# An antibody Fv against the ATP synthase epsilon subunit

How do you grip a surface where charged lysines sit among aromatic rings, greasy side chains and exposed strand backbone? That is the problem posed by our target, subunit epsilon of the F0F1 ATP synthase from Marinilabiliaceae.

Target sequence: MDLNLEIITPQKILYSADVGLIQLPGINGSFTVLKNHAAIVSKLVKGKIRVIGKDGKESFFNCANGIFECKNNKATILLDSYKI

Starting Fv: VH: QVQLVQSGGEVKKPGASVKVSCKASGYDFTDHYISWVRQAPGQGLEWMGWISPESGKTNYEQKFQGRVTMTTDTSTGTAYMELRSLTSDDTAVYYCARTVSFEEFPGDGGIMDVWGQGTTVTVSS VL: DIQLTQSPDSLAVSLGERATINCKSSQSLRKDFNGPDRLAWYQQKPGQPPKLLIYWADIRASGVPDRFSGSGSGTDFTLTISSLQAEDVAVYYCQQDYSSPWTFGGGTKVDIK

The two are predicted to dock like this:
């Protein structure tokens, strides 16, 4: 079962794909999630979210704050969006 | 209240340069890009490029490369756009716009959500 | 470069009636299968800067009245003003932020009939 990532804003899903790596700006420092990571919930702080897709494509997303959760290869980032 | 206040209008001769300022307030200046967009009299909108105040990275539209320089001063929250070697075709209103990007890569999206009032640059002999 | 073609060039609509503005992109504006379409709409009144109305094709910007709505996907997009008001007389532009250089449509002038 592949690691699936959704990055969600209050308005829309920003990103949805199977990925190889997720690097996140956690409240206690940057951390990395790979396939078969143990269940985790983390508050996110200002920083960059780095994503490596299954095809090796690197993407970076801006984070003001948010919440990350991952269980059973289902990863979700709930971004608190900038007010537009 | 997010606000962008631009410098006053300018009259220039062909061959001169112009530098337009854009003072941002009401948000953390390094959180968002600044785009520059111009509009010739009676014409539509033309994106010129953006700058990241965080990194200093720029992305210029090809027709302006070599003639434009975008900079920021993070201590004052001010963006600048300098356009060199002016011709009459550069007569336009120049806007700065706050650009909210969820993605870091150059050219990977941005929402121009707050605009300055515009700066009229007139190039005439 | 991505070309955006707006239609019509100008439009006259009676007060309280529906105005419909179309924008067609030379290529799809959707980067990710489930991600947003990268299309925005702006309103510009004479002597004023553009004002953001809609982003990601159908999300209304803060403070924009409910009568403004965006729709469409891929290459075909629509701005609808459900009940035209006097203050809606303006030029409307679509704009893509799918890829650099970001480009605008040619504009649609909306007047009261």
């Amino acid at each position: 079962m592949d690691l699936n990532l959704e990055i969600i804003t209050p308005q829309k899903i920003l990103y949805s794909a199977d990925v190889g790596l997720i690097q996140l700006p956690g409240i206690n420092g940057s951390f990395t999630v790979l396939k078969n990571h143990a269940a985790i919930v983390s508050k996110l702080v200002k920083g960059k979210i780095r994503v490596i897709g299954k095809d090796g494509k690197e993407s970076f997303f801006n984070c003001a704050n948010g919440i990350f959760e991952c269980k059973n290869n289902k990863a979700t980032i709930l971004l608190d969006s900038y007010k537009i | 209240q997010v606000q962008l206040v631009q410098s006053g209008g300018e009259v220039k001769k062909p061959g001169a340069s112009v530098k337009v300022s854009c003072k941002a307030s009401g948000y953390d200046f390094t959180d968002h890009y600044i785009s520059w967009v111009r509009q010739a009299p009676g014409q539509g909108l033309e994106w010129m490029g953006w700058i990241s105040p965080e990194s200093g990275k720029t992305n210029y539209e090809q027709k302006f490369q070599g003639r434009v320089t975008m900079t920021t001063d993070t201590s004052t929250g001010t963006a600048y756009m300098e356009l060199r070697s002016l011709t009459s075709d550069d007569t336009a209103v120049y806007y700065c716009a706050r650009t909210v990007s969820f993605e870091e890569f150059p050219g990977d999206g941005g929402i121009m959500d707050v605009w300055g009032q515009g700066t009229t640059v007139t190039v005439s002999s | 470069d991505i070309q955006l073609t707006q239609s019509p060039d100008s439009l006259a609509v009676s007060l309280g009636e529906r105005a419909t503005i179309n924008c067609k992109s030379s290529q799809s504006l959707r980067k990710d299968f489930n991600g947003p379409d990268r299309l925005a709409w702006y309103q510009q009144k004479p002597g004023q800067p553009p004002k953001l109305l809609i982003y990601w094709a159908d999300i209304r910007a803060s403070g924009v009245p409910d009568r403004f709505s965006g729709s469409g996907s891929g290459t075909d997009f629509t701005l609808t003003i459900s009940s035209l008001q006097a203050e809606d007389v303006a030029v409307y532009y679509c704009q893509q932020d799918y890829s650099s250089p970001w480009t605008f449509g040619g504009g649609t002038k909306v007047d009261i009939k």

All the structures and binding effects here come from computation, and none has been checked by experiment. Numbering runs sequentially along each chain. Binder residues are marked VH or VL, and unmarked residues belong to the target.

At the start, CDR-H3 runs along the strand from F60 to N62, CDR-L2 covers Q11, K12 and L14, and acidic side chains meet K12, K46 and K48. Each variant is compared with the best design so far, which we call the parent sequence.

## VL D32Q

VL D32, in CDR-L1, only grazes L14 and Y15. If we made it glutamine, binding would probably be unaffected. The longer side chain rests against Y15, apparently adding too little to matter, so we keep the aspartate.

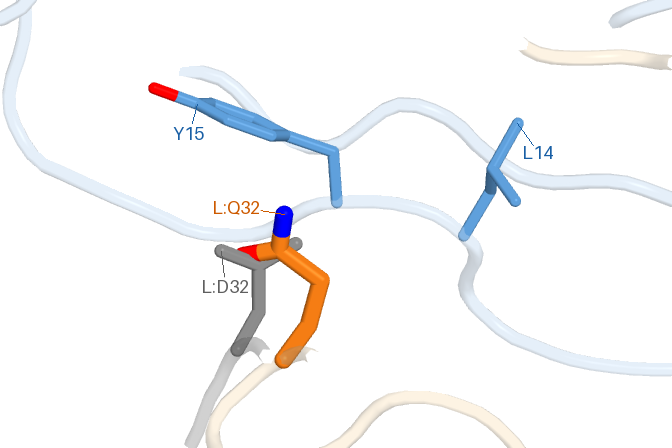
VL D32Q beside L14 and Y15, with the old side chain in gray, the new one in orange and target residues in blue. Only one of the repeated predictions is pictured each time, with dashes for its possible hydrogen bonds; the text follows the consensus of the predictions, so the two can differ.

## VH F102W/D113R

Both changes fall in CDR-H3. VH F102 lies against L14 and pairs its backbone with N62, while VH D113 skims K83 and I84. The pair appears highly detrimental to predicted binding, and no reliable complex emerges. Tryptophan may be too bulky, or arginine unwelcome near K83, but we cannot separate the two.

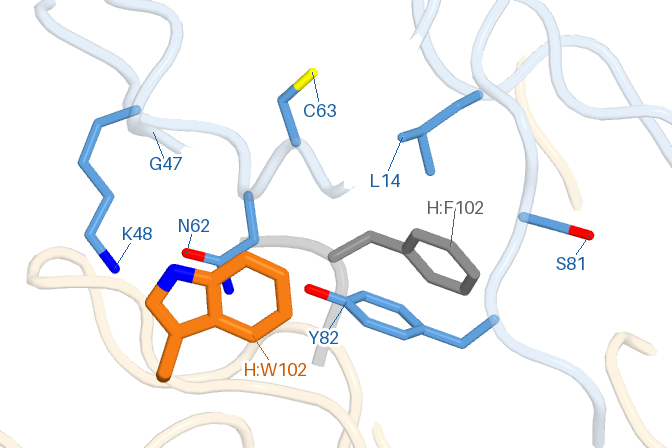
VH F102W, overlaid on the parent pose, near L14, N62 and Y82.

## VH V100T

VH V100, in CDR-H3, nestles against Y82 and I84. With threonine, the binder is expected to bind about as well as before. It keeps I84 but loses Y82. Elsewhere, VL F33 gains contacts with Y15 and S16, while the salt bridge from VH D28 to K46 disappears. Gains and losses may cancel, and valine stays.

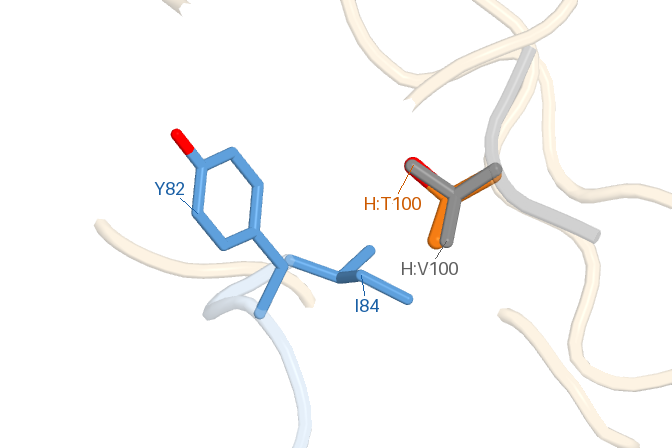
VH V100T next to Y82 and I84.

## VH E104V

Further along the loop, VH E104 makes a salt bridge with K48 and a backbone hydrogen bond with F60. With valine here, predicted binding goes up. The backbone bond survives, and the side chain now packs against F60 and K48. VH D31 also reaches Y82, and VL F33 engages Y15 and S16.

Why would giving up a salt bridge help? Valine favors strand geometry, and lysine offers a hydrocarbon stem as well as a charge, so a small nonpolar group probably fits well. This variant becomes the parent sequence.

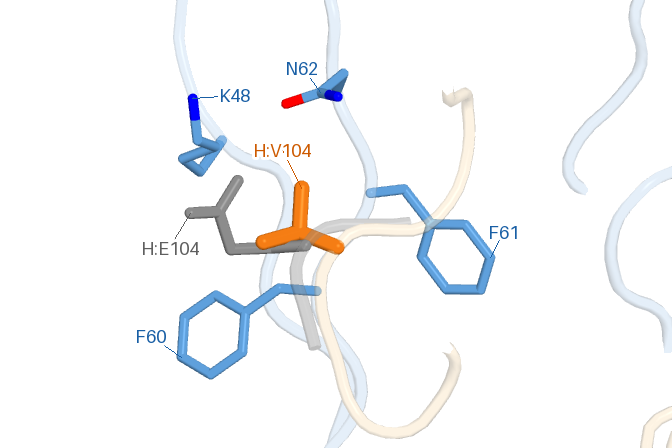
VH E104V among K48, F60, F61 and N62.

## VH D113E/VL Y55P

VH D113 sits at the fringe of K83 and I84, and the framework residue VL Y55 leans on I84. When we introduce both changes, modeled binding declines steeply, leaving no dependable pose. Proline removes an aromatic contact and could distort the framework, though the glutamate may share the blame.

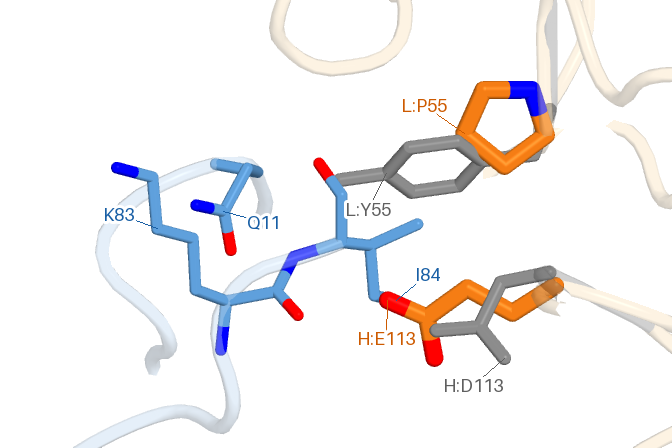
VH D113E/VL Y55P, overlaid on the parent pose, with Q11, K83 and I84.

## VH V100T

Now we try threonine in the parent sequence carrying VH V104, where VH V100 still touches Y82 and I84. Binding would probably be severely compromised. The model finds no convincing placement, and the contacts do not explain why a previously tolerated change is now so costly.

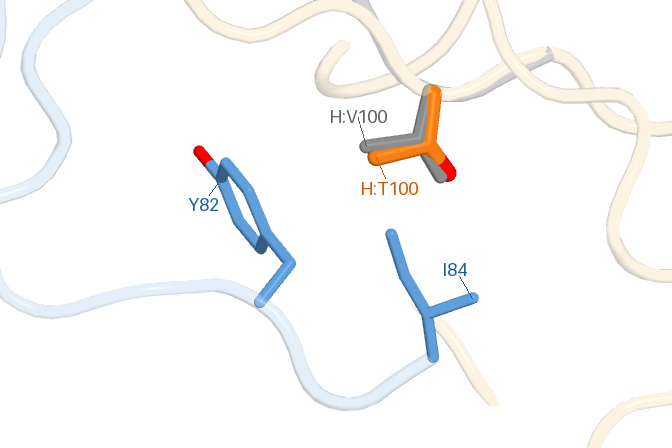
VH V100T, overlaid on the parent pose, beside Y82 and I84.

## VH D31S

In CDR-H1, VH D31 forms a salt bridge with K46 and touches Y82. Serine appears very damaging to computed binding. It hardly reaches either residue, and the distant VL F33 loses Y15 and S16. The charge pair probably helps hold the whole Fv in position.

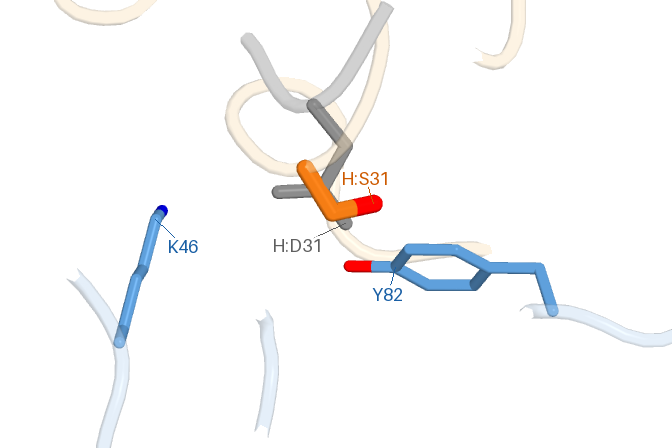
VH D31S near K46 and Y82.

## VL D58N

VL D58, in CDR-L2, pairs with K12. With asparagine, the binder ends up with weaker predicted binding. The amide only brushes K12, and VL F33 again lets go of Y15 and S16, although VL S62 picks up K83. Since the shape is nearly unchanged, the missing charge is the likely cause.

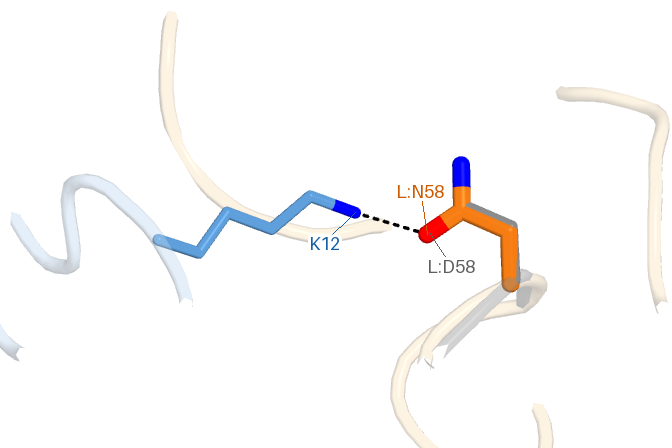
VL D58N facing K12.

## VL G35Y

VL G35, in CDR-L1, makes glancing contact with I13 and L14. With tyrosine, expected binding goes sharply down, and the complex becomes uncertain. There may be no room for a ring, or the loop may need glycine's flexibility.

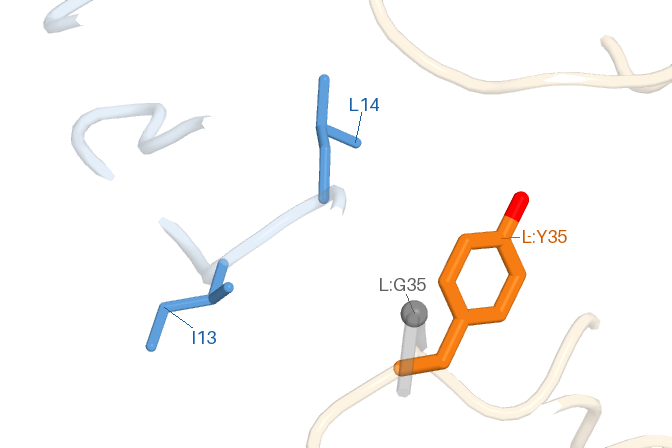
VL G35Y, overlaid on the parent pose, by I13 and L14.

## VL W56N

VL W56, in CDR-L2, covers K12 and L14 and has a hydrogen bond involving backbone with K12. When asparagine replaces it, predicted binding declines greatly, with no trustworthy pose. A small amide presumably cannot replace that broad nonpolar face.

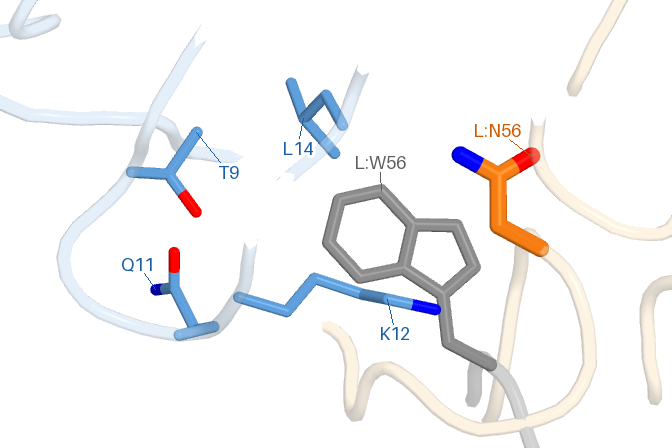
VL W56N with T9, Q11, K12 and L14.

## VH P106D

Back in CDR-H3, VH P106 rests on S59. If we made it aspartate, binding would probably be compromised. The aspartate finds no lasting partner, VH F105 loses its backbone bond to F60, and VL F33 loses Y15 and S16. Proline's rigidity may keep this loop aligned with the target strand.

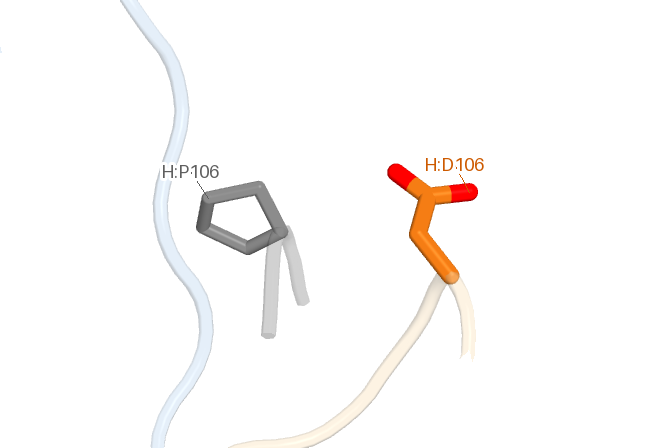
VH P106D, with the parent binder overlaid on the variant's pose and no target residue close enough to draw.

## VL F33Q/G35L

In CDR-L1, VL F33 lies against L14 and Y15 and pairs its backbone with S16, while VL G35 barely meets I13 and L14. Together, these changes appear strongly detrimental to modeled binding. Leucine reaches L14, but glutamine holds no stable contact. Either the lost ring or the added bulk could be responsible.

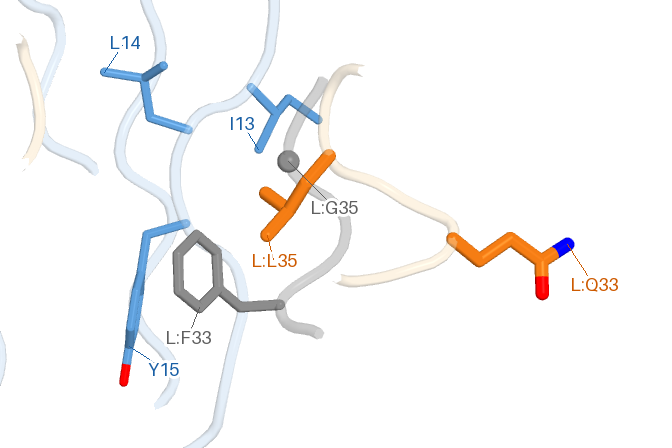
VL F33Q/G35L near I13, L14 and Y15, with the parent binder overlaid on the variant's pose.

## VH V100L

We return to VH V100 and its contacts with Y82 and I84. With leucine, the binder is expected to bind far worse, and no credible complex forms. Leucine is longer and branches farther out, so the space may simply be too tight.

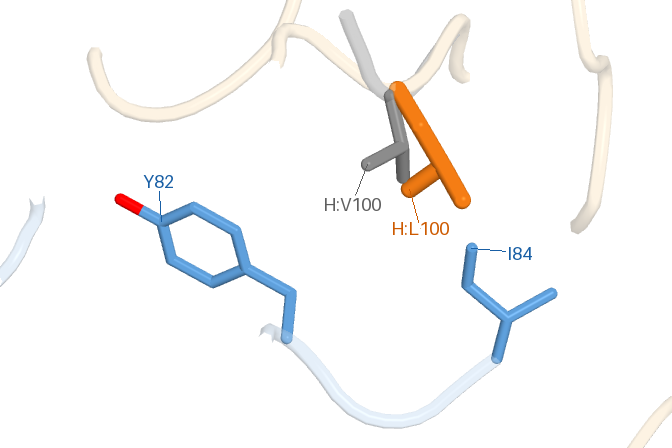
VH V100L, overlaid on the parent pose, against Y82 and I84.

## VL F33H

This time we change only VL F33, the residue touching L14, Y15 and S16. With histidine, predicted binding goes up. It gives up packing on L14 but retains Y15 and the backbone bond to S16. Next door, VL D32 gains a salt bridge with K57, while VH D31 slips off Y82. A smaller, more polar ring may let the loop settle more comfortably. This is our new parent sequence.

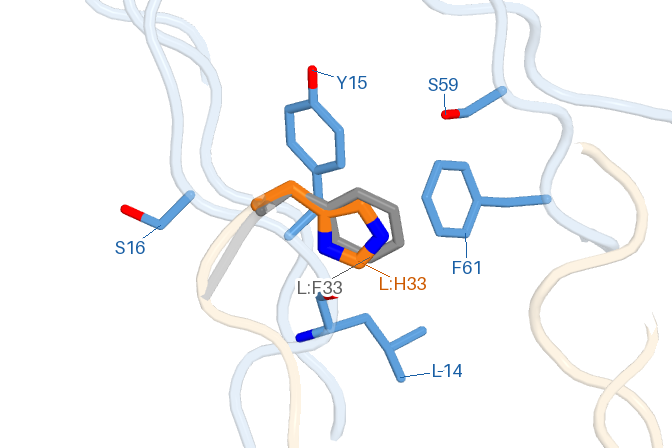
VL F33H amid L14, Y15, S16, S59 and F61.

## VH V100T

In this parent sequence too, VH V100 packs against Y82 and I84. When threonine is introduced, computed binding declines markedly. Only the I84 contact remains, perhaps leaving the hydroxyl without a partner. But Y82 was also lost in the tolerated variant, so that cannot be the whole explanation.

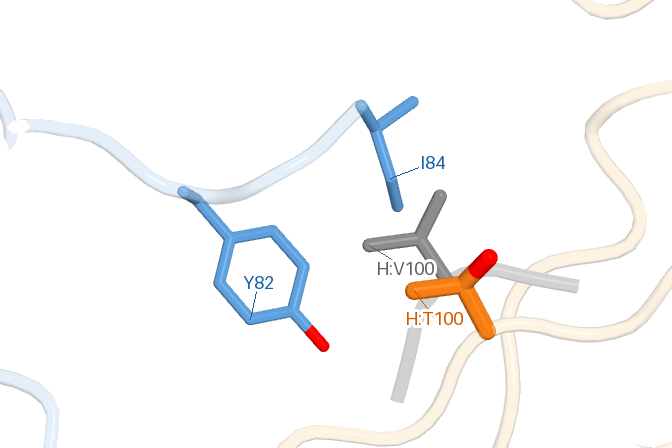
VH V100T alongside Y82 and I84.

## VH V100T/D113G

Here we replace both VH V100, on Y82 and I84, and VH D113, at the edge of K83 and I84. With both changes, binding would probably improve. Threonine now packs against all three residues and hydrogen-bonds to the backbone of K83. Glycine scarcely touches I84, but VH R98 gains a hydrogen bond to the I84 backbone, while VL S62 loses its own.

Only the glycine distinguishes this from the previous variant. Removing the aspartate may free VH R98 and let threonine satisfy its hydroxyl. We have not seen glycine alone, so we carry the pair forward.

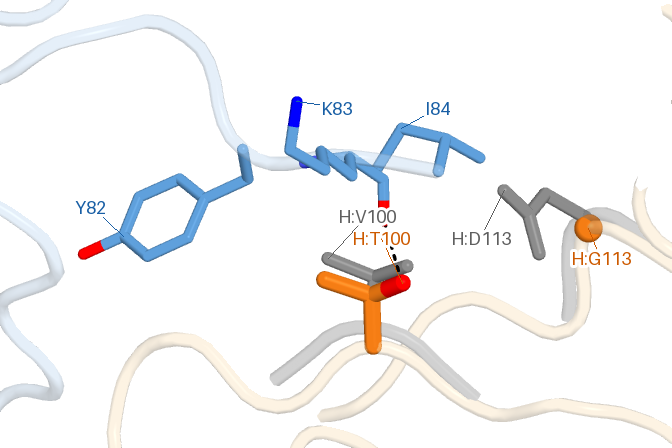
VH V100T/D113G with Y82, K83 and I84.

## What this target wants

The best design carries VH V100T/E104V/D113G and VL F33H. It has a confidently modeled interface and is predicted to bind far better than the starting Fv.

Final Fv: VH: QVQLVQSGGEVKKPGASVKVSCKASGYDFTDHYISWVRQAPGQGLEWMGWISPESGKTNYEQKFQGRVTMTTDTSTGTAYMELRSLTSDDTAVYYCARTTSFEVFPGDGGIMGVWGQGTTVTVSS VL: DIQLTQSPDSLAVSLGERATINCKSSQSLRKDHNGPDRLAWYQQKPGQPPKLLIYWADIRASGVPDRFSGSGSGTDFTLTISSLQAEDVAVYYCQQDYSSPWTFGGGTKVDIK

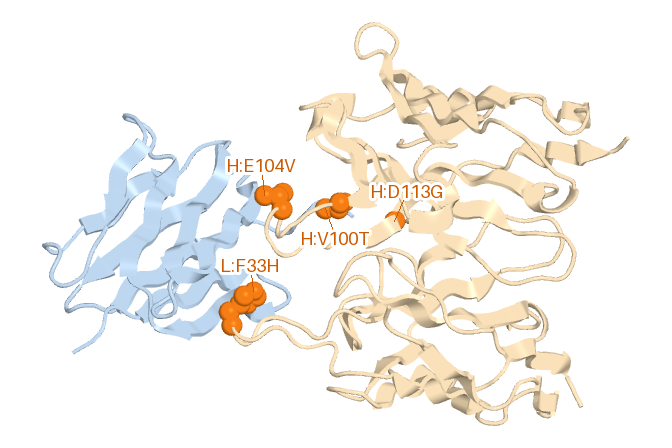
The whole final complex, with the target in pale blue, the binder in pale orange and side chains that differ from the start as orange spheres.

The predictions favor backbone pairing along two strands: VH F102, V104 and F105 with N62 and F60, and VL H33 with S16. They support a small nonpolar side chain at VH 104, proline at VH 106, a compact polar ring at VL 33 and a broad aromatic at VL 56. They also favor acids at VH 31 and VL 58 for K46 and K12, whereas K48, still paired with VH E54, accepts nonpolar packing.

Around Y82 to I84, the models prefer a small branched residue at VH 100, with threonine helping only alongside VH G113. They discourage extra bulk at VH 100 or VL 35, neutralizing those two acids, and assuming that a change tolerated in one parent sequence will suit the next.